Client: The target is a bacterial YdhG-like domain-containing protein.

Target sequence: MATAKKAPVTSPTGASVEDFLAAVPDARRQADARTLCALMTEVTGEQPVMWGPSIVGFGSYHYRYASGHEGDAPRAAFSPRKPHLVVYLVGDFETRHATAVAKLGPHTAGKGCLYLKRLDGIDIGVLRELIERTYRVAKGIDKANSD

Starting minibinder: SAILAQFTDPEDRRLIRLFMALADAPVDGDPEGIEALARQLAQALQDPANRAVLREYFRRMPDEEMYPVALHFENMANNPESERLYNRFAEITQ

Folding the sequences together gives this model.
Amino acid sequence: MATAKKAPVTSPTGASVEDFLAAVPDARRQADARTLCALMTEVTGEQPVMWGPSIVGFGSYHYRYASGHEGDAPRAAFSPRKPHLVVYLVGDFETRHATAVAKLGPHTAGKGCLYLKRLDGIDIGVLRELIERTYRVAKGIDKANSD
Amino acid sequence: SAILAQFTDPEDRRLIRLFMALADAPVDGDPEGIEALARQLAQALQDPANRAVLREYFRRMPDEEMYPVALHFENMANNPESERLYNRFAEITQ
Repeated sequence: MATAKKAPVTSPTGASVEDFLAAVPDARRQADARTLCALMTEVTGEQPVMWGPSIVGFGSYHYRYASGHEGDAPRAAFSPRKPHLVVYLVGDFETRHATAVAKLGPHTAGKGCLYLKRLDGIDIGVLRELIERTYRVAKGIDKANSD
Repeated sequence: SAILAQFTDPEDRRLIRLFMALADAPVDGDPEGIEALARQLAQALQDPANRAVLREYFRRMPDEEMYPVALHFENMANNPESERLYNRFAEITQ
């Protein structure tokens, strides 16, 4: 057991992922969130865990900022926000996987995140590849920072 | 911070520090203090010049450093006011 320290907003909570998913009010968003949760479970081999009040995360890795700040984050994650599902991806997926992203289907992207209105129209095979690669990138960061 | 050091305007640096204080807010911190920081940042981001400063700051951040920041902002968006801040953050980071 690590010594106690201040827990960031985004940390494992022990809250029920099923209760969180069941509380998503829009039925289509809830169904897509459940599909994404199952996909990430399968791809990562990790059980879903709540990271704070709004993030369903899979696995963990240790990060350090150039400023010296450090912490833990899930290796793959999503949140079923009202306007869209947000898929959190570690690494520069738009540049390093541009061909795959071009075939993904309707989306927008920001730094570290992919925004999907619906899973309908999304190439699940491409999404699987992005999740797998993000998980491996995070695993590599964890190994570099954990000794 | 190496990225913060690239910004020389004291007002710009203050804005970036306000953002960093919120992004690193601990779970066991003062909830009223965290809410006050979020309100302060939301007010500052009404100014397009301030949005441009944060956009440039985020452009210079490595993607791997932005990932935990994005997760923090997602978790803080738990009411209509903080959700508007999250939407502004999402817009700025695209």

Consultant: All structures and outcomes here are model predictions, untested by experiment.

Client: What does Y67E+Q94R do? Binder Tyr67 contacts target Tyr61, Ala73, Tyr88, Leu89 and Val90 and hydrogen-bonds to the Pro74 backbone, while binder Gln94 touches target Tyr115.

Consultant: Predicted affinity decreases sharply, and the variant cannot be placed reliably. A charge in that largely nonpolar pocket may be costly, but the two edits are not separated here.

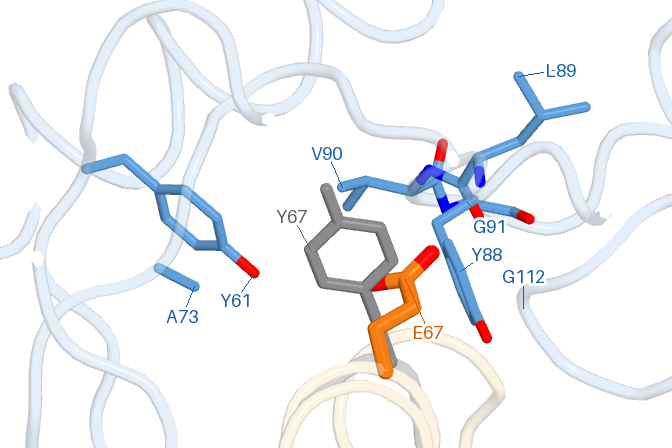
Y67E overlaid on the parent pose, with the old side chain gray, the new one orange, and target residues including Tyr61, Tyr88 and Val90 blue. Throughout, dashed lines are the polar contacts of just the one model drawn; a bond that most other predictions lack is treated as absent in the text.

Client: And P68N+H72W? Binder Pro68 rests against target Tyr63 and Tyr65, and binder His72 hydrogen-bonds to target Thr10.

Consultant: The pair is predicted to be neutral and is not kept. Asn68 hydrogen-bonds to target Tyr61 and Tyr65, while Trp72 trades the Thr10 bond for contact with target Val9. Gains and losses may cancel.

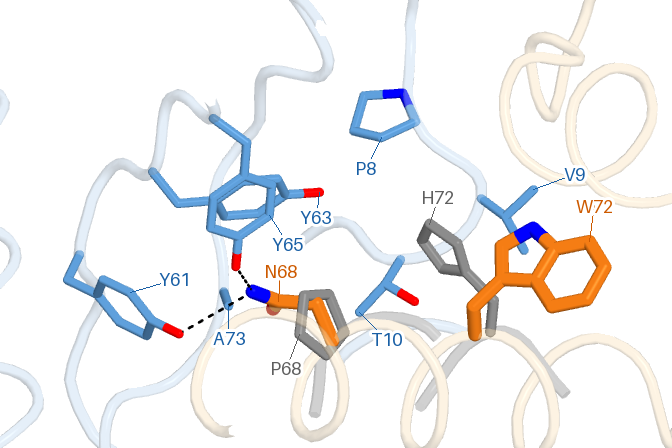
P68N+H72W with target Val9, Thr10, Tyr61, Tyr63 and Tyr65.

Client: What about Y67F, which removes the hydroxyl that bonds to target Pro74?

Consultant: It is a poorer predicted binder, with no dependable binding position. That suggests the hydroxyl helps seat the ring.

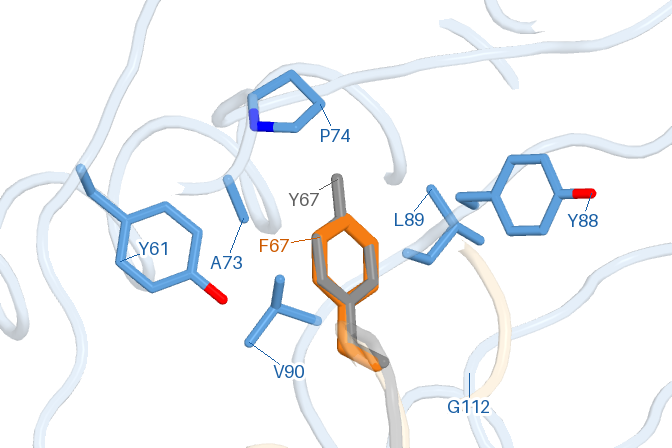
Y67F with target Tyr61, Pro74, Tyr88 and Val90.

Client: Binder Val69, in helix 5, has no consistent target contact. How does V69A fare?

Consultant: It is computed to be unfavorable, and its placement is uncertain. The contacts do not explain why.

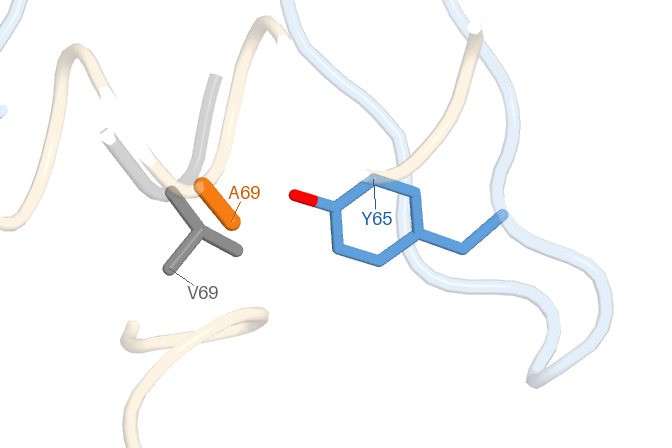
V69A with target Tyr65.

Client: What of P26L? Binder Pro26, in helix 2, touches target Lys6.

Consultant: Predicted affinity increases greatly, and this becomes the parent sequence. Leu26 lies against target Val9, and their backbones hydrogen-bond. Binder Asn75 also gains a bond to that backbone, though bonds to target Ala7 and His69 disappear. Leucine has the backbone NH that proline lacks, and its side chain probably suits the neighboring valine.

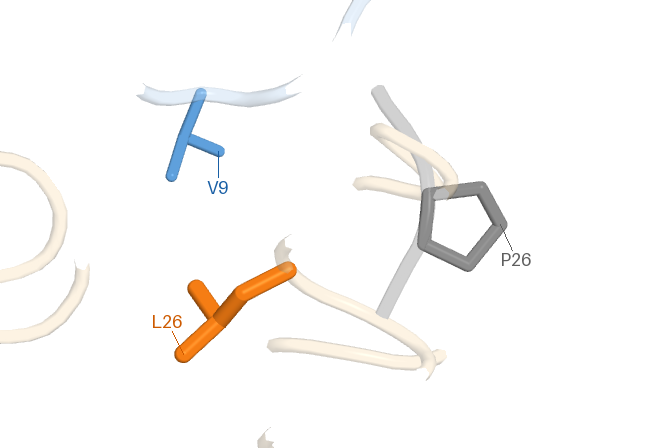
P26L beside target Val9, with the old binder overlaid on the new pose.

Client: And N78T, at a binder loop position with no persistent target contact?

Consultant: Predicted affinity is essentially unchanged, so the parent sequence stays. Thr78 only grazes target Pro53, apparently too lightly to matter.

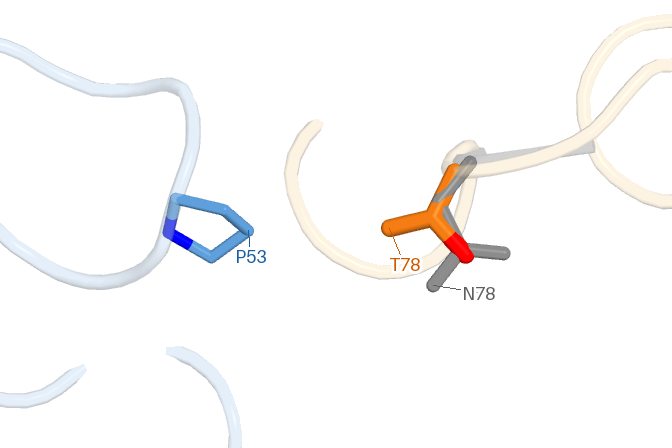
N78T with target Pro53.

Client: Binder His72 now touches target Val9 as well as bonding to Thr10. What happens with H72L?

Consultant: It is predicted to be strongly deleterious. Leu72 merely brushes target Val9, Thr10 and Tyr63, and binder Leu71 loses its Thr10 contact. Since tryptophan is tolerated alongside P68N, a ring that fills this space may matter as much as the hydrogen bond.

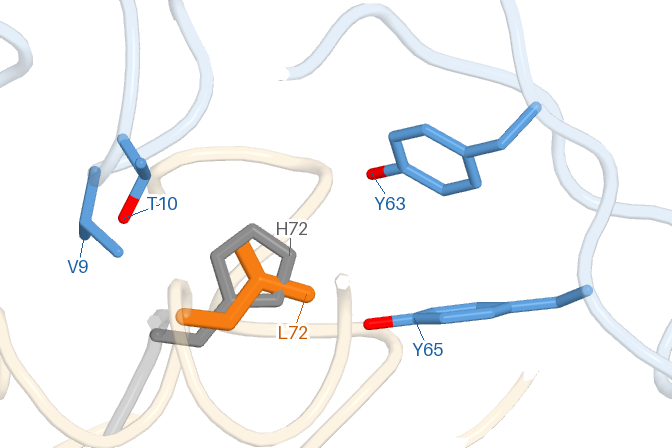
H72L with target Val9, Thr10, Tyr63 and Tyr65.

Client: How about Y67F+Y86M? Binder Tyr67 occupies its pocket, and binder Tyr86, in helix 6, skims target Arg81, Val86, Tyr88 and Tyr115.

Consultant: This variant is far inferior by the score. Phe67 keeps the nonpolar contacts but loses the bond to target Pro74, and Met86 retains only a faint touch on target Arg81. Both losses could contribute.

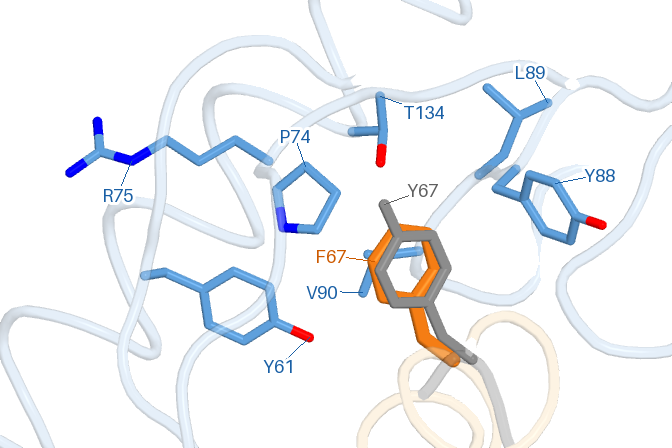
Y67F with target Tyr61, Pro74, Tyr88 and Leu89.

Client: And M61Y+N75M? The backbone of binder loop residue Met61 bonds to target Lys111. Binder Asn75 bonds to target Thr10 and the backbones of Val9, Trp51 and Ser54.

Consultant: Together they are computed to be highly unfavorable, and no reliable complex emerges. Methionine cannot reproduce asparagine's bonds, and tyrosine might crowd the loop, but neither edit can be singled out.

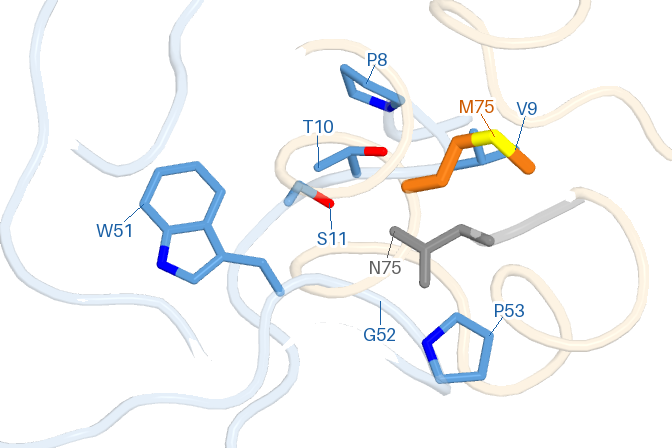
N75M overlaid on the parent pose, with target Val9, Thr10, Trp51 and Pro53.

Client: What does L26Y do where binder Leu26 meets target Val9?

Consultant: It gives a much poorer predicted binder. Tyr26 keeps both the contact and the backbone bond, so that bond alone is not enough. Binder Leu71 and His72 lose packing against target Thr10 and Val9, respectively, suggesting that the larger ring displaces this stretch of the target.

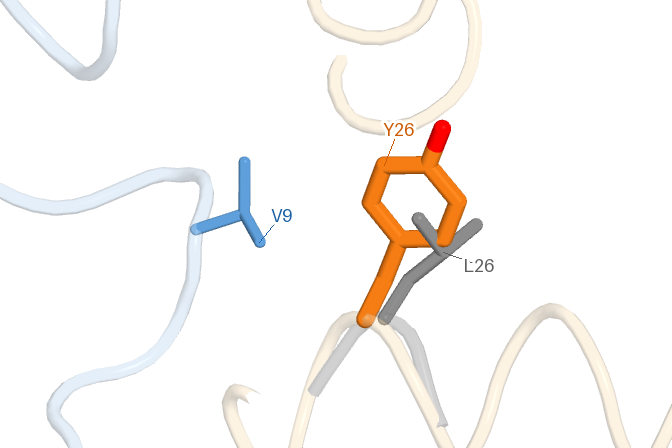
L26Y with target Val9.

Client: What about N75Y, given binder Asn75's hydrogen bonds around target Thr10 and Trp51?

Consultant: The edit is predicted to be neutral and is not carried forward. Tyr75 loses those bonds but lies against target Val9 and Pro53, while binder Asp24 and Val27 gain contacts. Packing may compensate for the polar network.

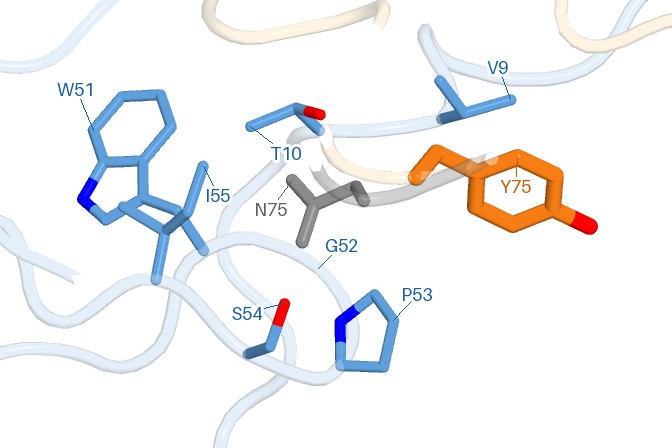
N75Y with target Val9, Thr10, Trp51, Pro53 and Ser54.

Client: And Y67K, replacing the binder ring between target Tyr61 and Tyr88?

Consultant: Predicted affinity decreases. Lys67 bonds to the backbones of target Pro74 and Arg75 and touches Tyr61, Tyr88 and Val90, but loses Leu89. A flexible, charged chain probably fills the pocket less well than a ring.

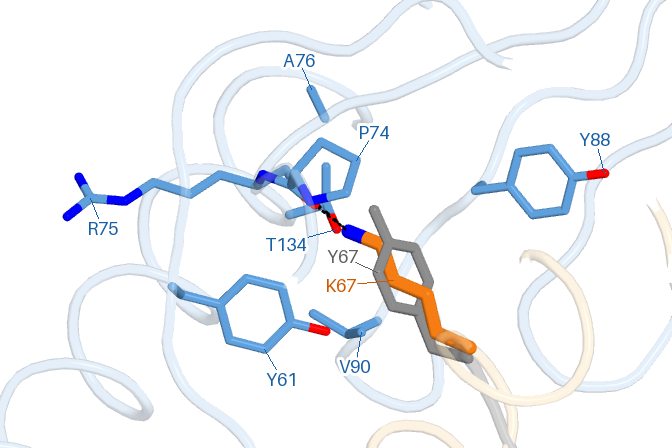
Y67K with target Tyr61, Pro74, Arg75, Tyr88 and Val90.

Client: Binder Phe58, in helix 4, bonds through its backbone to target Lys111. How does F58V compare?

Consultant: It is about level by the score, so the parent sequence stands. Val58 touches Lys111 without that bond, which suggests that neither the bond nor the ring is essential.

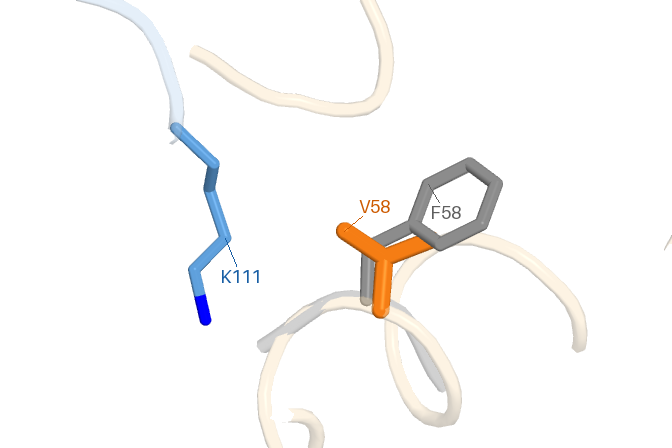
F58V with target Lys111.

Client: What does Y67E do alone, where the binder's tyrosine fills the pocket and bonds to target Pro74?

Consultant: It is computed to be very unfavorable. Glu67 hydrogen-bonds to target Tyr61 and touches Tyr88 and Val90, but loses Pro74 and Leu89. A carboxylate cannot donate a hydrogen bond to a backbone carbonyl, and burying it is probably costly.

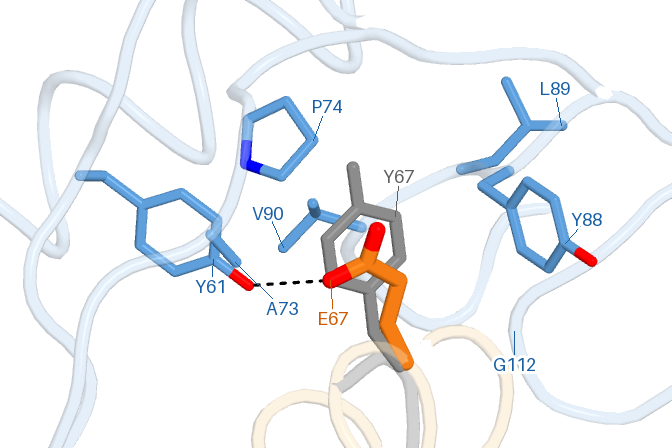
Y67E with target Tyr61, Pro74, Tyr88 and Val90.

Client: And N78T+T93N? Binder Asn78 has no stable target partner. Binder Thr93, in helix 6, touches target Lys111, and their backbones bond.

Consultant: This is a better predicted binder and becomes the parent sequence. Asn93 contacts target Gly110 and bonds to the Lys111 backbone, while Thr78 grazes target Pro53. Lys111 also gains a bond to binder Arg59's backbone but loses its salt bridge with binder Asp63. Since N78T alone is neutral, T93N probably supplies the gain by fitting this target loop better, though the edits may cooperate.

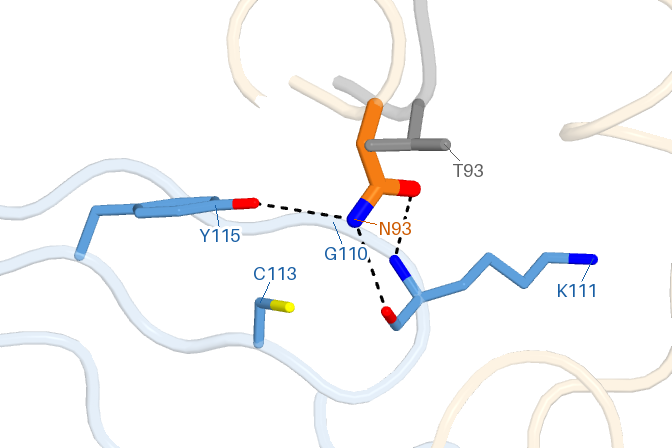
T93N with target Gly110, Lys111, Cys113 and Tyr115.

Client: Which design is best overall?

Consultant: The one carrying P26L+N78T+T93N. It is far superior to the start by the score, and its interface is confidently predicted.

Final sequence: SAILAQFTDPEDRRLIRLFMALADALVDGDPEGIEALARQLAQALQDPANRAVLREYFRRMPDEEMYPVALHFENMATNPESERLYNRFAEINQ

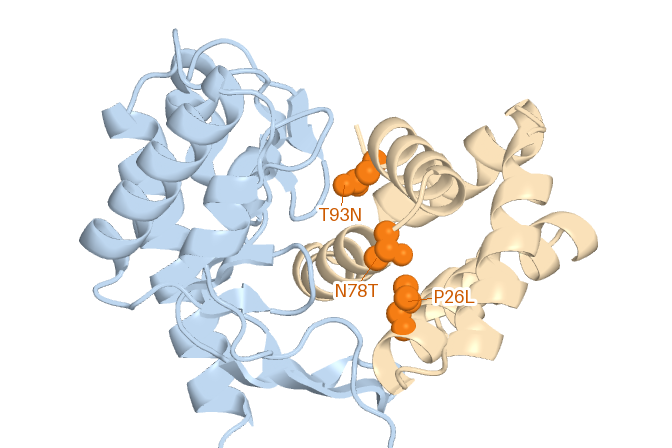
The final complex, with the target pale blue, the binder pale orange and the side chains changed by P26L+N78T+T93N as orange spheres.

Client: What does this target want from a binder?

Consultant: The predictions favor tyrosine at binder position 67, with its ring among target Tyr61, Tyr88, Leu89 and Val90 and its hydroxyl reaching Pro74. They also favor leucine at 26 against target Val9, histidine or possibly another ring at 72, valine over alanine at 69, and asparagine at 93, paired with Thr78.

Binder Leu71 adds nonpolar contacts, and binder Glu74 and Glu83 form salt bridges with target Arg81, though no variant probes these. Positions 58, 75 and 78 tolerate valine, tyrosine and threonine, respectively. The predictions argue against phenylalanine, lysine and especially glutamate at 67, proline or tyrosine at 26, leucine at 72, and the pairs M61Y+N75M and Y67F+Y86M.